Nanobody binding to a ferric uptake regulator family protein

The site on this target, a ferric uptake regulator family protein from Aquisphaera giovannonii, is a short helix and its adjoining loop, where hydrophobic and charged residues sit side by side. A binder has to cover the nonpolar surface without stranding the charges or the loop's polar backbone.

Target sequence, possibly one domain of the protein: MPMFENELGKFRVLLALEGYRLTSIQGAVAQVAFAFPPPVSPRAVQSHLVRHFGMAVSLATICRTLARLRDWELIRLSPGPENDP

Starting nanobody (VHH): QVQLVESGGGLVQAGGSLRLSCAASGYTPHIFAMGWFRQAPGKEREGVAAMIDSDDTGLYADSVKGRFTISRDKGKNTVYLQMDSLKPEDTATYYCAAWDRRYEDGEPQHWGQGTQVTVSS

A model of the two together, with the target as the first chain:
């Protein structure tokens, strides 16, 4: 079973209500983000995915996934310019 | 096997209210969320609302926020959808759905047969 089962479950449900499927990339980004102490940094998530999982995910994809997680209150992001509209 | 049975659909005038119920039965220990989807003729099925068993806060599609309220009856595996301020565009077949934690994809794994809601102007 994946780590952070409750948080991933909520993410699955919210994506489904919006008409999206949970992709393997979104799942990996979310699990890494859940493991980080807040506030979560997109670049730190990217580095972790490359270093520890061999996954090269664009910063744009990471930022979109993290913004959804933040908007749904599943994580807290850094208040810096990269997370600001 | 999980069975989902919806009830409470019907015909209502715009501005009116309906309350849908969905009871889950059978082998339910892996169900971690229940909710509602709807499908109007000629349109794709869309999410409406859901509730996760670990959280009493409802989750809603933007189109129904403030008008619909999802709730549950603790201990009975039943969820309810209170639909207020109904509009003609809410006309659809409403399906109960359940998410099973044995699966990792985002789509619900169990579906009811649907109940019709028709909102006349």
């Amino acid at each position: 079973m994946p780590m952070f089962e409750n948080e991933l479950g909520k993410f699955r449900v919210l994506l489904a209500l919006e008409g999206y499927r949970l992709t393997s990339i979104q799942g990996a980004v979310a699990q890494v983000a859940f493991a980080f102490p807040p506030p979560v940094s997109p670049r730190a998530v990217q580095s972790h995915l490359v270093r520890h999982f061999g996954m090269a995910v664009s910063l744009a994809t990471i930022c979109r996934t993290l913004a959804r997680l933040r908007d749904w209150e599943l994580i807290r992001l850094s208040p810096g310019p990269e997370n600001d509209p | 096997q999980v069975q989902l049975v919806e009830s409470g659909g019907g015909l209502v005038q715009a501005g009116g209210s309906l309350r849908l119920s969905c009871a889950a039965s059978g082998y339910t220990p892996h169900i971690f969320a229940m909710g509602w989807f709807r499908q109007a003729p000629g349109k794709e099925r869309e999410g409406v609302a859901a509730m996760i068993d670990s959280d009493d806060t409802g989750l809603y599609a933007d189109s129904v926020k403030g008008r619909f309220t999802i709730s549950r009856d603790k201990g009975k595996n039943t969820v309810y959808l209170q639909m207020d301020s109904l509009k003609p565009e809410d006309t659809a077949t409403y399906y109960c759905a359940a998410w099973d934690r044995r699966y990792e994809d985002g789509e619900p794994q169990h579906w009811g047969q649907g109940t019709q809601v028709t909102v006349s102007s």

Numbering is sequential along each chain rather than by an antibody scheme. The target helix presents Gly9, Val13, Leu14, Ala16 and Leu17 among the charged Glu5, Lys10, Arg12 and Glu18, and the loop holds Tyr20, Arg21 and Leu22. All structures and binding effects here are computed estimates, still to be confirmed by experiment. Every change is to the binder, and each trial is compared with the best design so far, called the working design.

Trial 1. As a result of L59V, W99L and R101Y, predicted affinity decreases sharply. In the starting design, Leu59 of CDR2 lies against the target's Lys10, Val13 and Leu14, Trp99 of CDR3 covers Val13 and Ala16, and Arg101 grazes Glu5. The variant has no reliable bound structure. Shrinking two hydrophobic side chains around Val13 may leave too little to hold the helix.

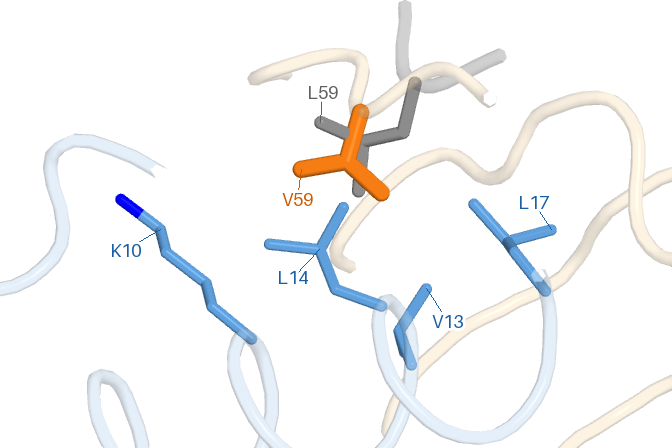
L59V beside target Lys10, Val13, Leu14 and Leu17, with the old side chain gray, the new one orange and the target blue. In every panel, a dashed line is a polar contact in that particular model; the description keeps to bonds found in a majority of the models.

Trial 2. Predicted affinity following F32V, L59F and D100G turns out much lower. Phe32 of CDR1 normally rests on the target's Gly9 and Val13, while Asp100 only brushes Arg12. The variant cannot be placed with confidence, so a shorter reach at 32, crowding at 59 and a looser CDR3 all remain possible causes.

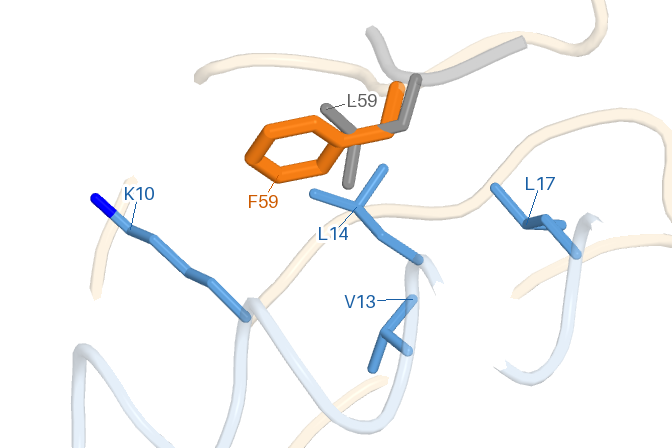
L59F with target Lys10, Val13, Leu14 and Leu17.

Trial 3. D105T is likely beneficial for binding and enters the working design. This CDR3 position hydrogen bonds to the target's Arg12 through its backbone both before and after. The binder's Asp100 gains a backbone bond to Arg12 too, while its Asp55 loses a salt bridge with Lys10. Threonine may favor a loop shape that presents more backbone to the arginine.

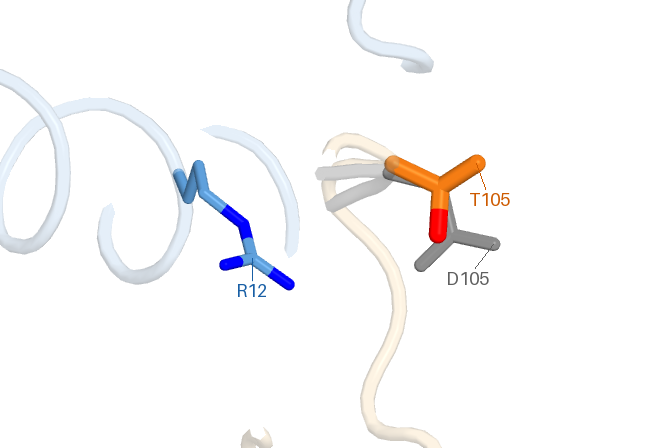
D105T with target Arg12.

Trial 4. For F32L, R102N and Y103P, the computed outcome is strongly negative for binding. Phe32 reaches the target's Gly9, Arg12 and Val13, but leucine keeps only Gly9. Position 102 has no stable contact either way, and Pro103 retains tyrosine's backbone bond to Arg12. The Asp55 salt bridge returns, yet framework Phe37 leaves the target's Ala16 and Asp100 loses its Arg12 bond. Thinner coverage of the helix may explain the drop.

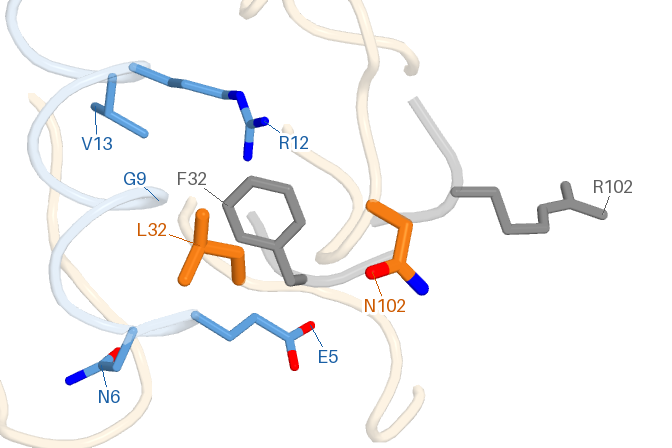
F32L and R102N with target Glu5, Asn6, Gly9, Arg12 and Val13.

Trial 5. With A50M, L59I and E104L, predicted affinity falls steeply. Ala50 of CDR2 sits against the target's Leu17, near the patch covered by Leu59, whereas Glu104 hardly meets Arg12 and Leu22. No dependable binding mode emerges. Methionine may be too long at 50, or isoleucine's branching may fit poorly at 59.

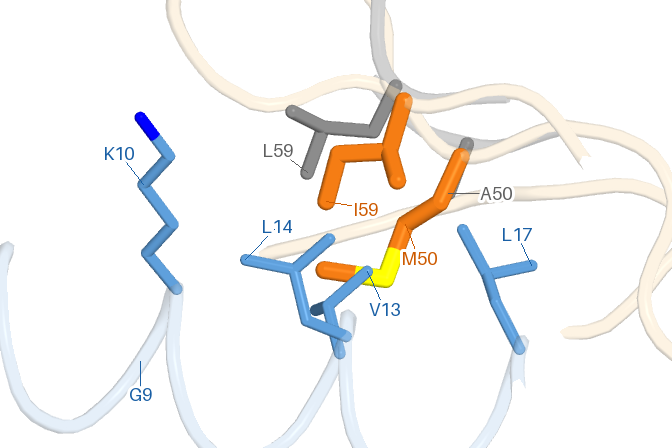
L59I and A50M, laid onto the earlier design's pose, with target Gly9, Lys10, Val13, Leu14 and Leu17.

Trial 6. Modelled affinity after F32L alone is about unchanged, and the change is not kept. Leucine holds the target's Gly9 and Arg12 but gives up Val13. Other binder residues may compensate: Ile52 reaches Gly9, Asp55 pairs with Lys10, and the Asp62 backbone bonds to Glu18. The aromatic ring appears dispensable, so its removal alone does not explain trial 4.

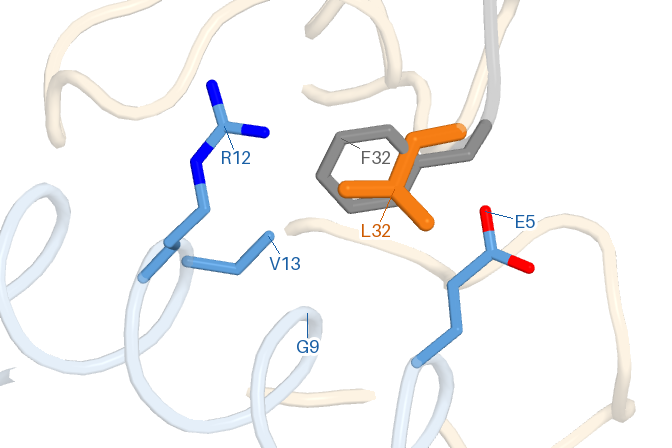
F32L with target Glu5, Gly9, Arg12 and Val13.

Trial 7. The combination of A50S, L59N and T105N is likely very detrimental to binding. The first two put polar groups where the binder meets the target's Val13, Leu14 and Leu17, and the third alters a residue bonded to Arg12. The bound arrangement becomes uncertain, plausibly because polar side chains shed water there without finding hydrogen bond partners.

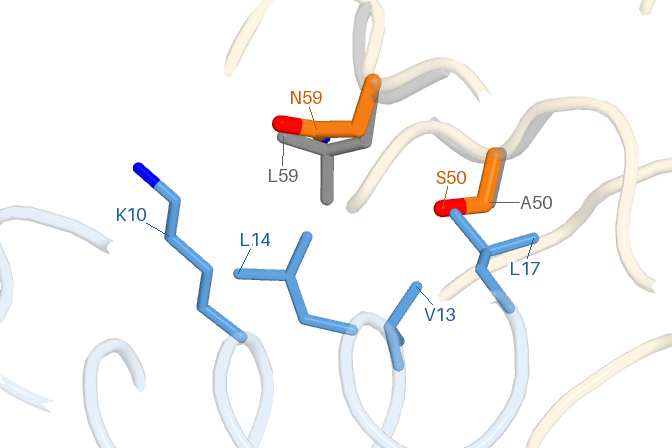
L59N and A50S, laid onto the earlier design's pose, with target Lys10, Val13, Leu14 and Leu17.

Trial 8. For A33G, L59F and R101L, the computed effect on binding is heavily negative. Ala33 of CDR1 only skims the target's Val13, but Arg101 now forms a salt bridge with Glu5, which leucine cannot make. No trustworthy complex results. Phenylalanine at 59 again accompanies a large drop, though the missing charge could contribute.

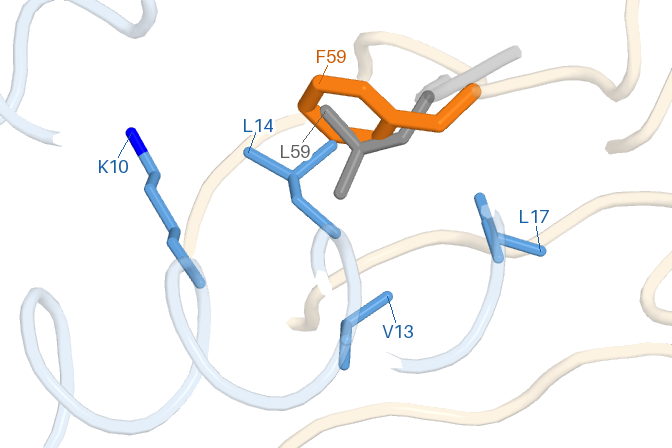
L59F with target Lys10, Val13, Leu14 and Leu17.

Trial 9. As a result of R102N alone, predicted affinity decreases. Arg102 has no lasting target contact, while the Asn102 backbone bonds to Arg12. The binder's Phe37 and Gly47 gain contacts with Leu17 and Asp55 pairs with Lys10, but Phe32 and Tyr103 both let go of Arg12. With gains on one side and losses on the other, the contacts do not clearly explain the decline.

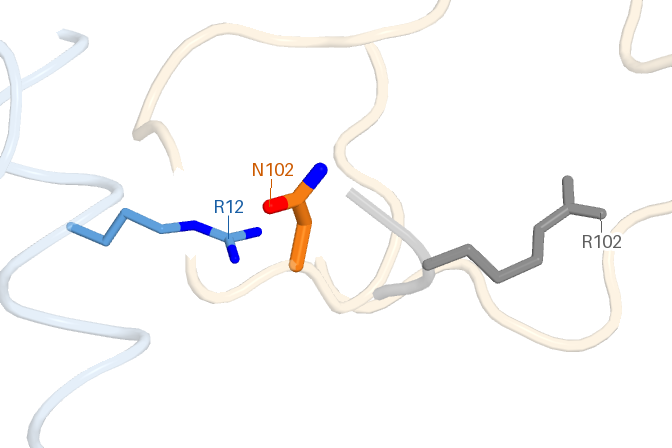
R102N with target Arg12, the old binder laid onto the new pose.

Trial 10. Predicted affinity following W99M turns out about the same, so tryptophan stays. Methionine covers the target's Val13 and Ala16 just as the ring does, and adds Arg12. The binder gains contacts with Asn6, Lys10 and the Leu17 backbone, but loses Ala50's packing on Leu17 and Thr105's bond to Arg12. A long, flexible hydrophobic side chain seems an adequate substitute.

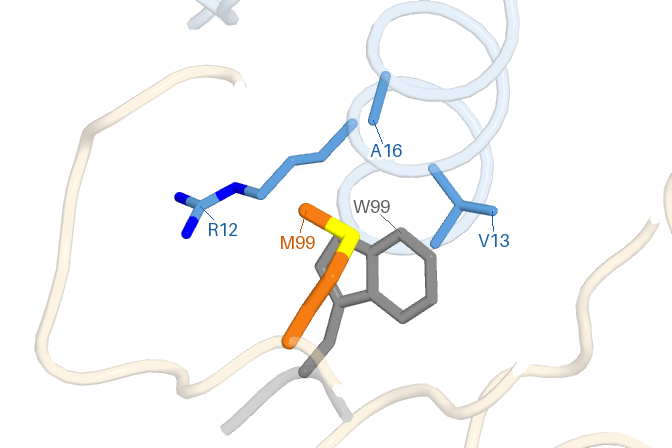
W99M with target Arg12, Val13 and Ala16.

Trial 11. Together, F32Y, L59V and G106V are likely to harm binding severely. Tyr32 keeps only the target's Gly9, and Val59 slips from Lys10 and Val13 toward Leu17, retaining Leu14. In CDR3, Val106 presses on Arg12, Leu15, Ala16 and Leu22, where glycine makes little contact. Asp55 pairs with Lys10 and Glu104 engages Arg12, but the backbone bonds from binder positions 100, 103 and 105 to Arg12 disappear. The added packing apparently cannot offset the losses at Val13 and Arg12.

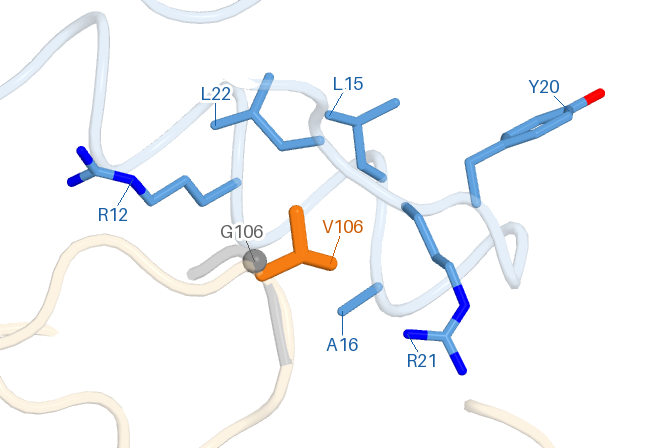
G106V with target Arg12, Leu15, Ala16, Tyr20, Arg21 and Leu22.

Trial 12. For R102N, E104F and G106S, the computed outcome is positive for binding, and all three join the working design. Asn102 has no consistent contact, and Phe104 finds the target's Leu8, which glutamate does not. Ser106 nestles against Arg12, Leu15, Ala16 and Arg21 and hydrogen bonds to the backbone of Tyr20 and Leu22. A small hydroxyl suits that exposed backbone and is a plausible source of the gain, although it is not tested alone.

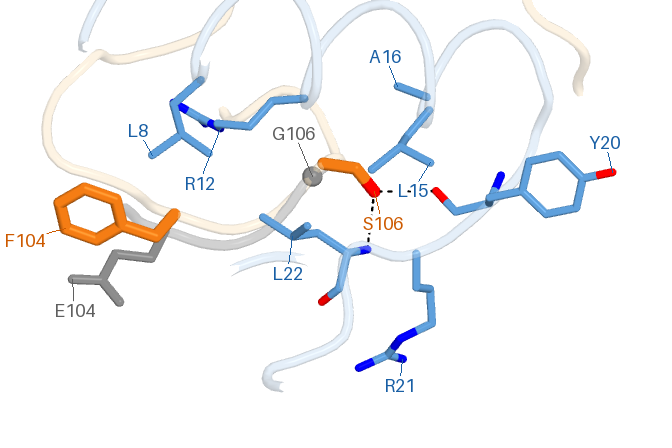
G106S and E104F with target Leu8, Arg12, Leu15, Ala16, Tyr20, Arg21 and Leu22.

Trial 13. With F32L, Y103P and Q109S, predicted affinity increases, and the set is carried forward. Leu32 keeps the target's Gly9 and trades Arg12 and Val13 for Glu5. Positions 103 and 109 both give up hydrogen bonds to Arg12, and Ser106 leaves Ala16 and Arg21. In exchange, framework Phe37 packs against Leu17, Gly47 bonds to its backbone, and Ile52 reaches Gly9, suggesting a better seating on the helix. Leu32, Asn102 and Pro103 also occur together in trial 4, so their effect seems to depend on the rest of CDR3.

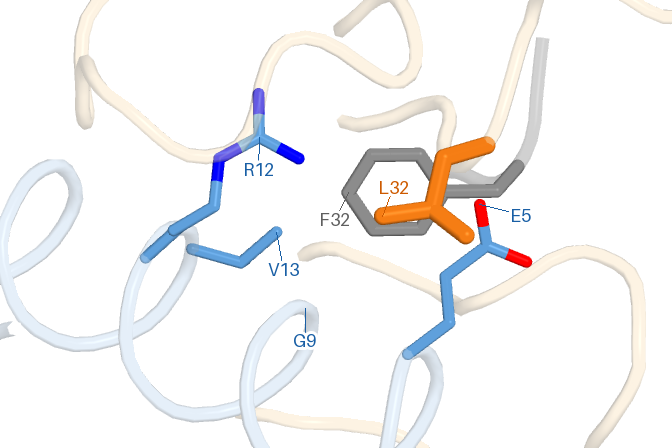
F32L with target Glu5, Gly9, Arg12 and Val13.

Trial 14. Predicted affinity after W99F, D100Q and F104Y is far lower. Phe99 still covers the target's Val13 and Ala16, and position 104, by now only grazing Leu22, does the same as tyrosine. Gln100 keeps the backbone bond to Arg12 but cannot form the salt bridge that Asp100 now makes. That lost charge is a reasonable suspect, though CDR1 and CDR2 contacts also shift along the helix.

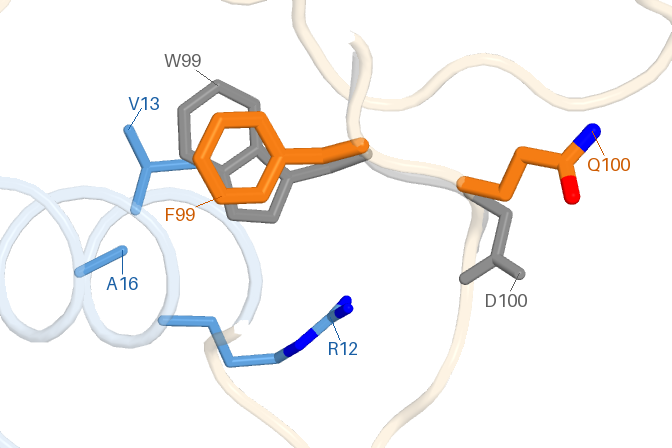
W99F and D100Q with target Arg12, Val13 and Ala16.

Trial 15. F104H is likely neutral for binding and is not adopted. Either ring makes only glancing contact with the target's Leu22, and no other contact changes. Position 104 appears peripheral enough to accept a more polar ring.

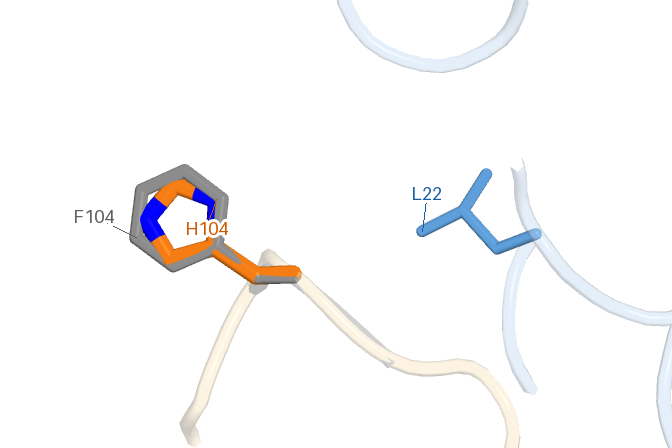
F104H with target Leu22.

Trial 16. For A50L, T105R and S106G, the computed outcome is sharply negative for binding. Leucine adds bulk where Ala50 meets the target's Leu17, arginine brings a like charge near Arg12, and glycine removes the hydroxyl that bonds to the Tyr20 and Leu22 backbone. Any of these could hurt, and the variant has no convincing bound structure to distinguish them.

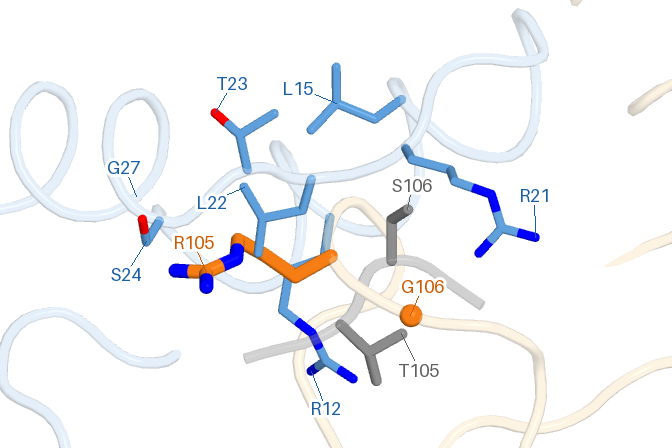
S106G and T105R, laid onto the earlier design's pose, with target Arg12, Leu15, Arg21, Leu22, Thr23, Ser24 and Gly27.

Trial 17. As a result of D55E, R101Y and F104Y, predicted affinity decreases. Asp55 of CDR2 forms a salt bridge with the target's Lys10, which the longer glutamate scarcely reaches. Tyr101 replaces the salt bridge to Glu5 with packing on Pro2 and Glu5, while Tyr104 stays marginal. Binder Phe37 and Gly47 also release Leu17. New contacts with Val13 and Leu15 seem not to repay these losses.

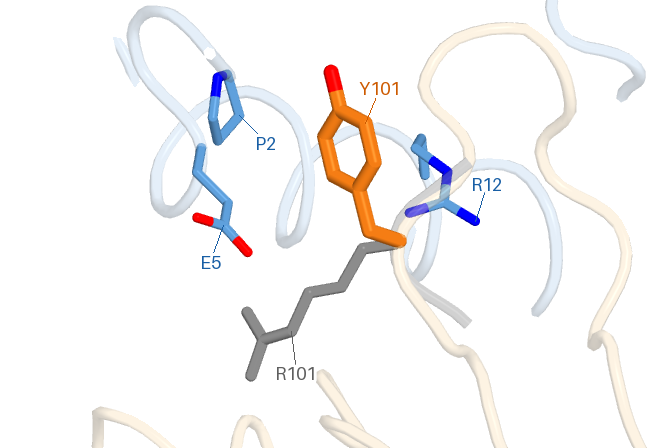
R101Y with target Pro2, Glu5 and Arg12.

The best design overall comes from trial 13 and carries F32L, R102N, Y103P, E104F, D105T, G106S and Q109S. It is predicted to bind far better than the start, with a confidently modelled interface.

Final sequence: QVQLVESGGGLVQAGGSLRLSCAASGYTPHILAMGWFRQAPGKEREGVAAMIDSDDTGLYADSVKGRFTISRDKGKNTVYLQMDSLKPEDTATYYCAAWDRNPFTSEPSHWGQGTQVTVSS

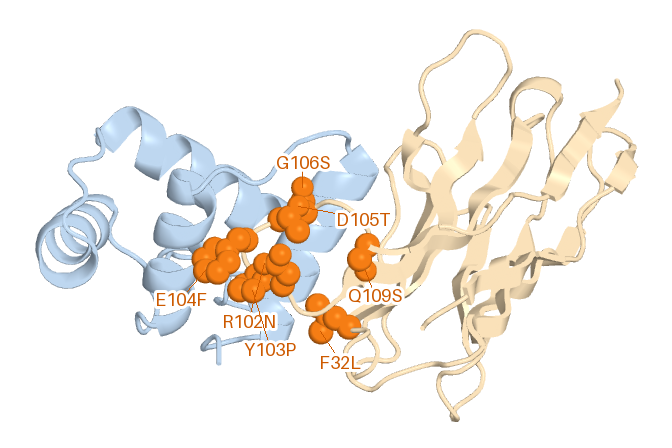
The final complex, with the target pale blue, the binder pale orange and side chains that differ from the start as orange spheres.

The predictions favor a hydrophobic center on the binder: Leu59 over the target's Lys10, Val13 and Leu14, tryptophan or methionine at 99 over Val13 and Ala16, and Phe37 with a small Ala50 at Leu17. Leucine or phenylalanine at 32 covers Gly9. Every variant altering 50 or 59 fares far worse, though always alongside other changes.

Around that center, the favored design pairs binder Asp55 with Lys10, Asp100 with Arg12, Arg101 with Glu5 and Glu107 with Arg21. The CDR3 backbone holds Arg12 at positions 100, 102 and 105, with threonine preferred over aspartate at 105, and the small, polar Ser106 ties down the target's loop. Position 104 accepts phenylalanine or histidine. The predictions argue against bulk or polarity at 50, reshaping Leu59, breaking the charge pairs, and trading the hold on Val13 and Arg12 for packing elsewhere.